Reshaping a minibinder against a YdhG-like protein

The target is a YdhG-like domain-containing protein from Hyphomonadaceae: MSKAALAAPTVEAAFDAFPPPARAYLLQLRGLILTTAQETQGVGPLTETLKWGEPAYLTAATKSGTTIRLGWKPAAPNTAQLLVHCSTTLVNDWRERYADKLAFSGTRAIDLDITAPLPRAELAHCIAMALTYHARKPAK

The starting design is a helical minibinder of 76 residues: MDAVIESLAQNPADAEQHHDALEDALRNGLSYEEYRAALDRFYEKHKGEPRMEAWKDFLFDMEEIVADIEYDAEHQ

This is the structural model for those sequences.
Amino acid sequence: MSKAALAAPTVEAAFDAFPPPARAYLLQLRGLILTTAQETQGVGPLTETLKWGEPAYLTAATKSGTTIRLGWKPAAPNTAQLLVHCSTTLVNDWRERYADKLAFSGTRAIDLDITAPLPRAELAHCIAMALTYHARKPAK
Amino acid sequence: MDAVIESLAQNPADAEQHHDALEDALRNGLSYEEYRAALDRFYEKHKGEPRMEAWKDFLFDMEEIVADIEYDAEHQ
Repeated sequence: MSKAALAAPTVEAAFDAFPPPARAYLLQLRGLILTTAQETQGVGPLTETLKWGEPAYLTAATKSGTTIRLGWKPAAPNTAQLLVHCSTTLVNDWRERYADKLAFSGTRAIDLDITAPLPRAELAHCIAMALTYHARKPAK
Repeated sequence: MDAVIESLAQNPADAEQHHDALEDALRNGLSYEEYRAALDRFYEKHKGEPRMEAWKDFLFDMEEIVADIEYDAEHQ
């Protein structure tokens, strides 16, 4: 697997601010997001930035999908989150498919146990769905 | 718009209400730049409060819902 590109200094600092176990897990998730984008036709290069201080991944070049955000909250120190905005259908679609494999919060998040291996196959599919969210919609 | 954002912040889990309220505001002439400025004012007004970490999810939702509404409007 190719190494993820070096993050911009401000994004690198945001990852460095997570506690080391969460940081290590979230960097693996970052790598999976970048690899999935490369392997999914129509997504193109992602823009990596910060949204309200948290790493975010945009399909700015193609506009094929919706923004993915990575999160971690001190109140749940062993949980990392992959987030989309609450008005997408994504979490409901993901839950229908992966309720027995993945944990979710509301319509916003996949909740990931940082003490367990990253569930790559399930997450790669969920990530691809987010990154093609608009491209998969019927034209009006 | 500042008042709409404050009102939506009271029900942060209601995705349909958020989408409909923002779609209505944009339909009534609010530009994305005016909206983004209102989000920045909300952030500046509330930053430093103990609950600001919880507002990050809300702020992300508000920003990205509008981006999706604008995408859908441009691709009809």

The site on the target is rich in positive charge, with K51, R69, K73, R108 and K137 all meeting acidic binder residues. It also offers a loop tryptophan, W52, and a second loop carrying H85, C86 and S87. The binder lays its helix 4 across this surface, while helix 3 helps cover the tryptophan and helix 2 leans on the second loop.

Every structure and binding effect described here comes from computation, with nothing measured at the bench. Each mutant is built on, and compared with, the best design so far, called the baseline. Swaps are always in the binder.

1. What do A54→E and V66→A do, at two helix 4 positions with no lasting contact with the target? Prediction: The pair is computed to be favorable and becomes the baseline. Neither new residue engages the target, so the contacts leave the gain unexplained.

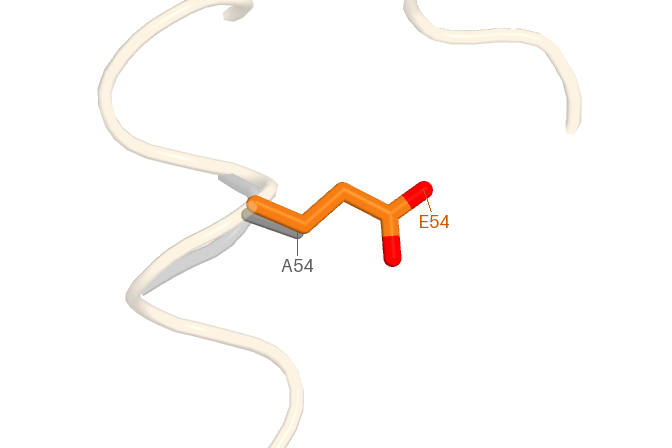
A54→E, old side chain gray and new one orange, with no target residue (otherwise blue) near enough to draw. Each close-up shows one of several predicted models, with close polar atoms joined by dashes; the discussion ignores those that don't recur across predictions.

2. How about D61→E with D68→N? Binder D61 rests on target H85 and C86, hydrogen-bonds to the C86 backbone and forms a salt bridge with R108. Binder D68 hydrogen-bonds to target H85 and H134. Prediction: The swaps are predicted to be harmful, and the baseline stays. Binder E61 keeps its partners and adds hydrogen bonds to target H85, but N68 only grazes the histidines. That makes the neutral amide the likelier culprit, though neither swap is tested alone.

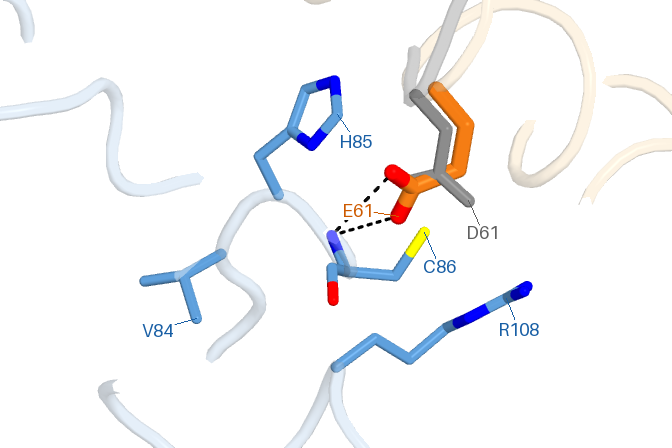
D61→E beside target V84, H85, C86 and R108.

3. What follows from H18→L and I65→M? Binder H18, in helix 2, has no regular partner on the target, while I65 lies against target H85 and S87. Prediction: Predicted affinity rises, and both swaps carry forward. Binder L18 stays off the target, and M65 retains only target S87. Nearby, binder H19 reaches that serine too, and D68 gains a hydrogen bond to target T66. Flexible methionine may let its neighbors settle more closely.

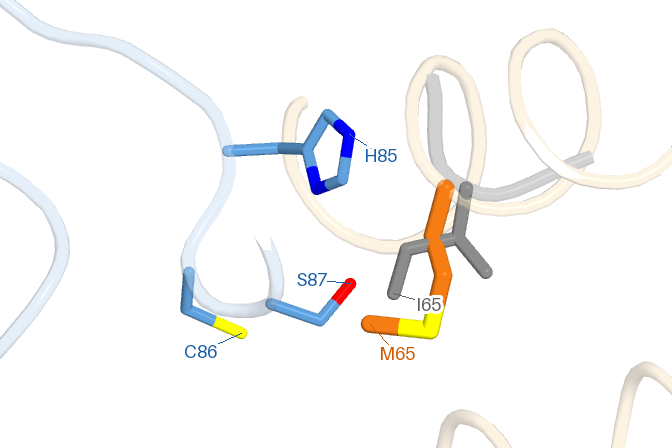
I65→M beside target H85, C86 and S87.

4. What if F60→Y is paired with D72→G? Binder F60, midway along helix 4, nestles among target K51, T67, R69, V84 and H85, and D72 forms a salt bridge with target K137. Prediction: The mutant is predicted to destabilize the complex severely and is dropped. It cannot be placed reliably on the target, so its contacts are unknown. Tyrosine's hydroxyl may not fit the pocket, while glycine removes a charge and tends to weaken helices.

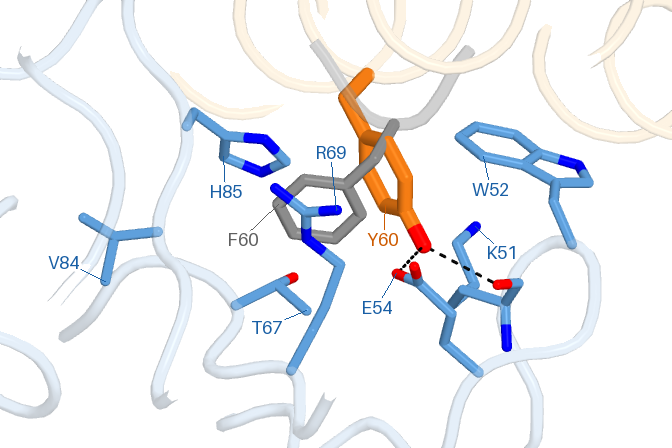
F60→Y among target K51, T67, R69, V84 and H85.

5. How does the complex respond to D57→E and L59→M? Binder D57 forms salt bridges with target R69 and K73 and touches R108. Binder L59 meets target W52 through both packing and a backbone hydrogen bond. Prediction: Predicted affinity falls sharply, so the baseline holds. The binder shifts, with E57 pairing with target R108 in place of R69 and K73. Binder M59 still touches the tryptophan but loses its hydrogen bond, and helix 2 gives up contacts with target C86 and S87. The longer side chains may push the helix out of position.

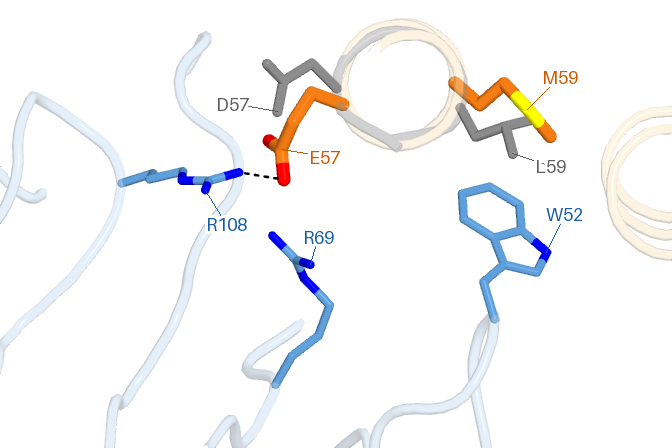
D57→E and L59→M near target W52, R69 and R108, with the old binder overlaid on the new pose.

6. What happens with L39→F and F60→L? Binder L39, in helix 3, leans on target W52, and F60 fills the pocket by target T67 and V84. Prediction: The combination is computed to be highly unfavorable and is discarded. No dependable bound arrangement emerges. Leucine may be a poor substitute for a broad, flat ring, though added bulk at position 39 could contribute.

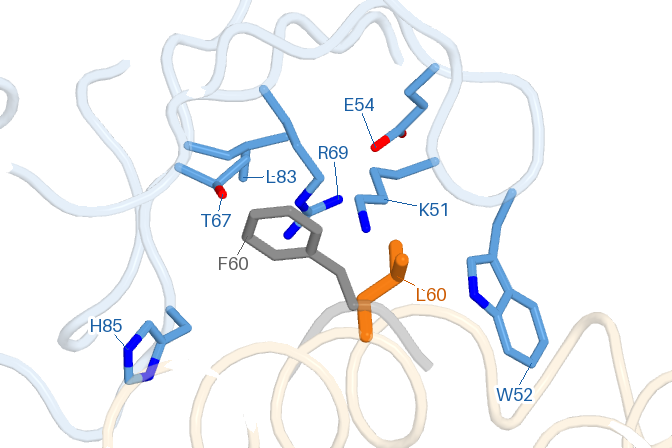
F60→L among target K51, T67, R69, L83 and H85.

7. What comes of L59→I and H75→F? Binder L59 has its packing and backbone hydrogen bond with target W52, whereas H75, near the chain's end, has no consistent target contact. Prediction: These swaps are predicted to diminish binding greatly, and neither is kept. Binder I59 still touches the tryptophan but lacks the hydrogen bond, and F75 finds no partner. Methionine at 59 loses the same bond, suggesting that leucine's particular shape helps position the backbone.

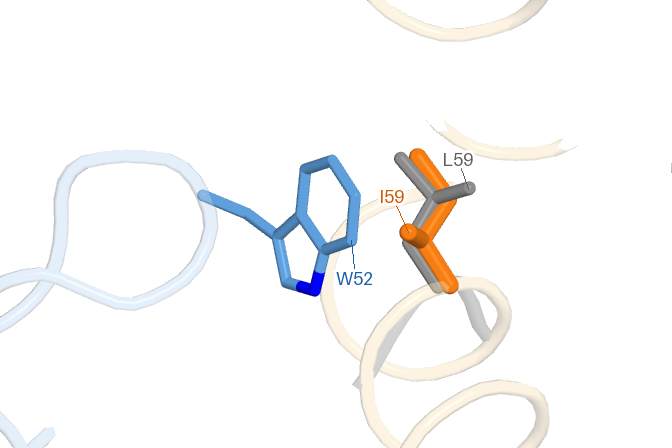
L59→I next to target W52.

8. Where do F60→I and Q76→I lead? Binder F60 sits in its pocket, and the terminal Q76 just brushes target K140. Prediction: The pair is predicted to be very harmful, leaving the baseline in place. The modelled placement is too uncertain to read contacts from. Isoleucine is hydrophobic, but plausibly cannot cover the surface that phenylalanine does.

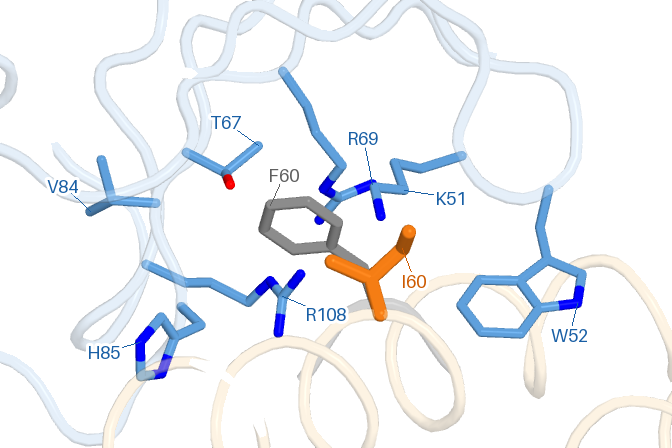
F60→I among target K51, T67, R69, V84 and H85.

9. What is the effect of D40→E and K47→L? Binder D40, in helix 3, only skims target W52, and loop residue K47 has no stable target contact. Prediction: The mutant is predicted to boost binding and takes over as the baseline. Binder E40 now rests against target W52, and L47 lightly touches target A7. Binder E16 replaces A15 against target C86, while R36 leaves the tryptophan. Glutamate's extra methylene may supply the reach needed to lie along the ring.

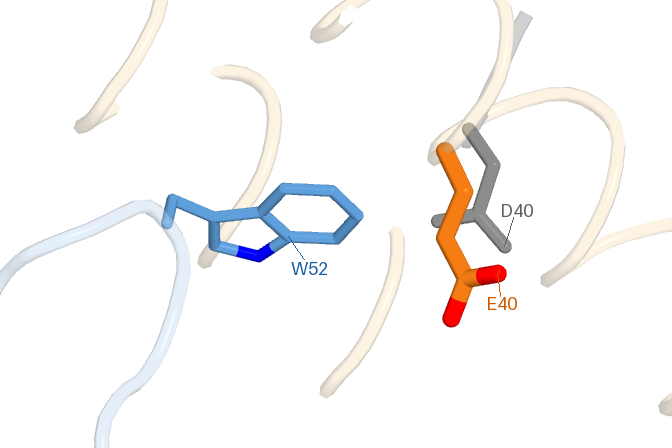
D40→E next to target W52.

10. How do L39→F, E40→D and E53→Y fare together? Binder L39 and E40 both contact target W52, while E53 touches target P74 and sits near the like charge of target E54. Prediction: The trio is computed to be unfavorable and is set aside. Binder F39 keeps the tryptophan contact, D40 hardly reaches it, and Y53 lies against target K73 and P74. Binder D68 also loses its bond to target T66. The lost contacts may outweigh any relief from charge repulsion.

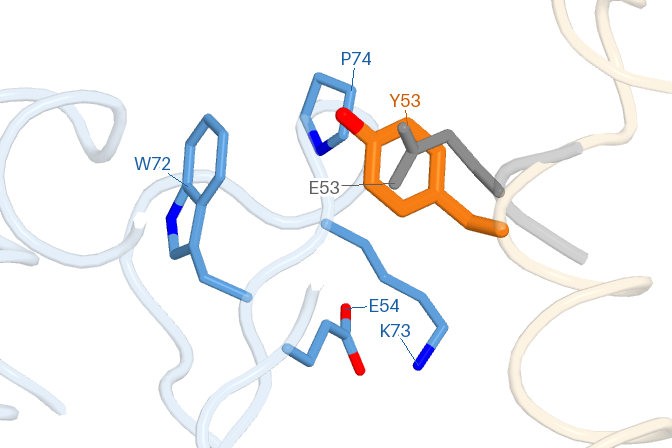
E53→Y near target E54, W72, K73 and P74.

11. What about L47→I with M65→I? Binder L47 grazes target A7, and in this baseline M65 touches both target H85 and S87. Prediction: Predicted affinity falls, and the baseline is unchanged. Binder I47 has no lasting contact and I65 keeps both partners, but D68 loses its hydrogen bond to target T66. That bond arrives with methionine in mutant 3, hinting at an indirect role for position 65, although both comparisons include a second swap.

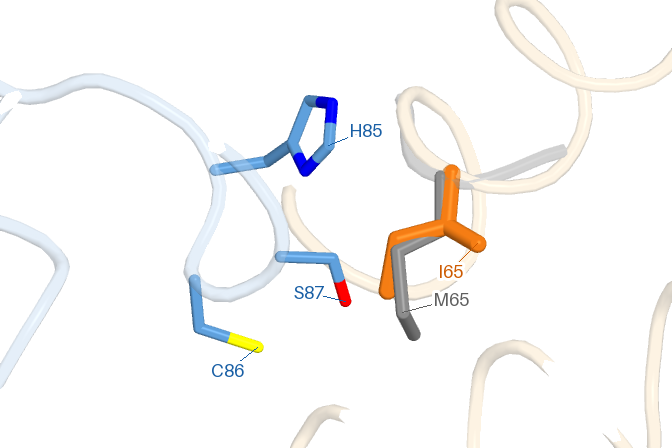
M65→I beside target H85, C86 and S87.

12. What do Y32→K, E33→D and E53→D bring? Binder Y32 and E33, in helix 3, do not engage the target, and E53 lies by target P74 and the acidic E54. Prediction: The swaps are predicted to stabilize the complex, and all three join the baseline. Binder K32 and D33 stay off the interface, while D53 meets target K73. Binder A15 returns to target C86 and S87 as E16 lets go, and binder R36 regains target W52. The shorter acid may help by trading a negative neighbor for a positive one, but its share is not isolated.

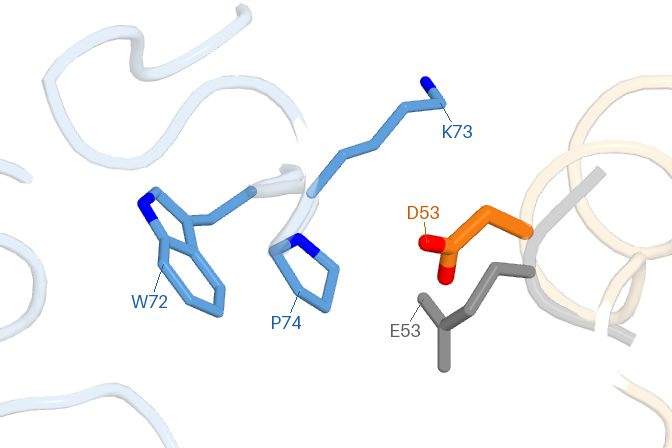
E53→D near target W72, K73 and P74.

13. What changes with Y43→W and E64→L? Binder Y43 flanks target W52. Binder E64 forms a salt bridge with target K51, hydrogen-bonds to T67 and touches H85. Prediction: The mutant is computed to be strongly unfavorable and goes no further. Binder W43 still meets the tryptophan, but L64 keeps only the histidine contact, and helix 2 loses its hold on target C86 and S87. New salt bridges elsewhere, including binder K56 with target E54, apparently cannot make up for these losses.

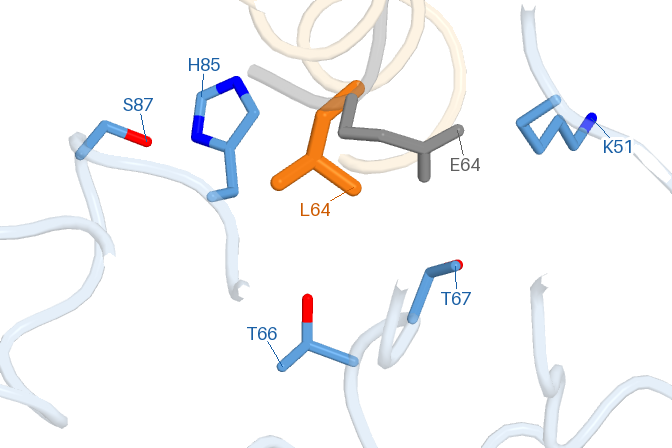
E64→L among target K51, T66, T67, H85 and S87.

14. How do D61→Y and D72→Q play out? Binder D61 ties together the target's C86 backbone and R108, and D72 pairs with target K137. Prediction: Predicted affinity falls steeply, and the baseline stands. The binder moves, Y61 holds only target H85, and Q72 has no regular partner. Binder D57 picks up a salt bridge to target R108, but helix 2 contacts disappear. Removing two acids from a basic site is a likely cause, perhaps compounded by tyrosine's bulk.

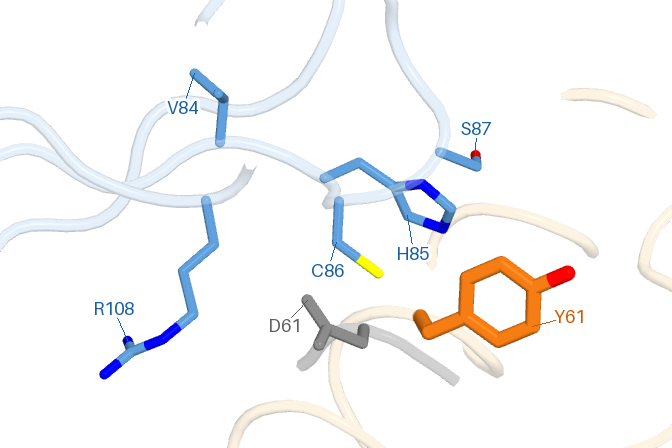
D61→Y beside target V84, H85, C86, S87 and R108.

15. What results from L18→M and A66→L, where neither old residue consistently touches the target? Prediction: The pair is predicted to diminish binding and is not retained. Binder M18 just reaches target C86, and L66 stays clear. Binder H19 loses target S87, and K56 takes over from R36 against target W52. The direct contacts explain little, so altered packing within the binder is one possibility.

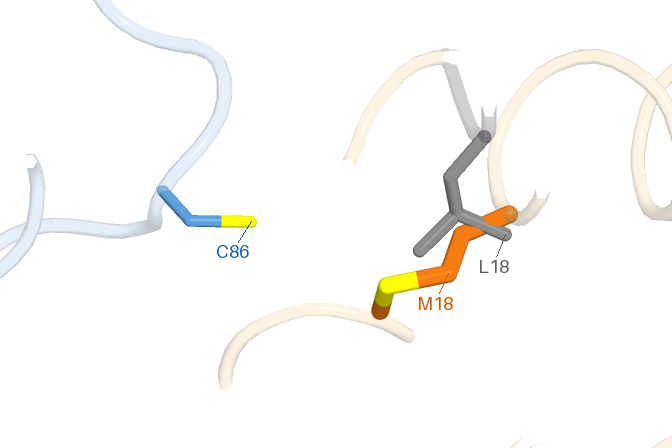
L18→M near target C86.

16. What do F60→M and E64→D do together? These binder residues sit a helical turn apart, sharing target K51, T67 and H85, with F60 also touching target R69 and V84. Prediction: The swaps are predicted to destabilize the complex greatly, and the baseline remains. Binder M60 now lies against target R69, L83 and R108, while D64 bonds to target R69, H85 and the C86 backbone. Both abandon target K51 and T67, and binder D57 loses its salt bridge to target R69. The new network seems a poor replacement, even with the charge conserved.

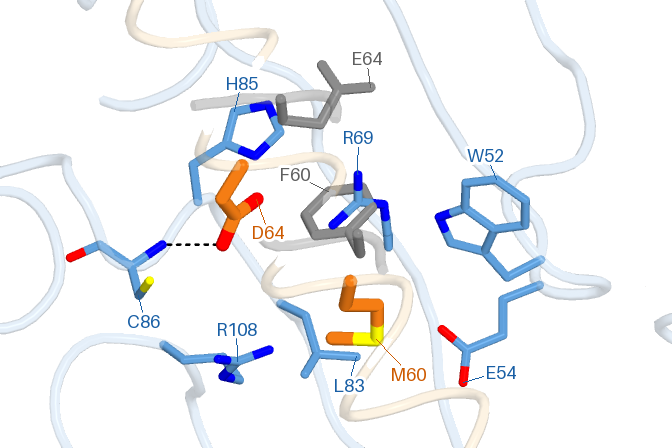
F60→M and E64→D among target R69, L83, H85, C86 and R108.

The best design overall is mutant 12, with a confidently modelled interface and a large predicted improvement over the start. It carries H18→L, Y32→K, E33→D, D40→E, K47→L, E53→D, A54→E, I65→M and V66→A.

Its sequence is: MDAVIESLAQNPADAEQLHDALEDALRNGLSKDEYRAALERFYEKHLGEPRMDEWKDFLFDMEEMAADIEYDAEHQ

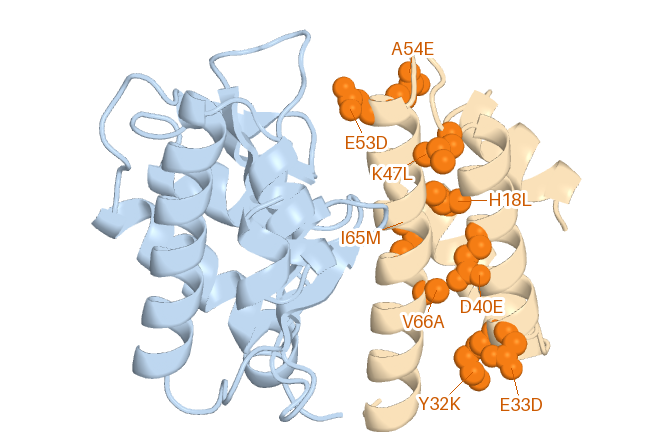
The whole final complex, target pale blue and binder pale orange, with side chains that differ from the start as orange spheres.

So what does this target want? The predictions favor a helix with phenylalanine at binder position 60, surrounded by acids of the appropriate length. On the binder, D57 pairs with target R69 and K73, D61 with target R108 and the C86 backbone, and E63 and E64 with target K51. Farther along, D68 hydrogen-bonds to target T66, H85 and H134, and D72 pairs with target K137. Around target W52, the favored binder residues are L39, E40, Y43, L59 and E63, which combine packing with hydrogen bonds.

The predicted gains come outside the central contacts, in mutants with glutamate at 40, aspartate at 53 or methionine at 65, and from swaps that do not touch the target at all. The predictions argue against replacing F60 with tyrosine, leucine, isoleucine or methionine, reshaping L59, or neutralizing or resizing the central acids. Because every mutant combines swaps, these preferences remain inferences, but together they suggest that even a conservative change in the middle of this interface can be costly.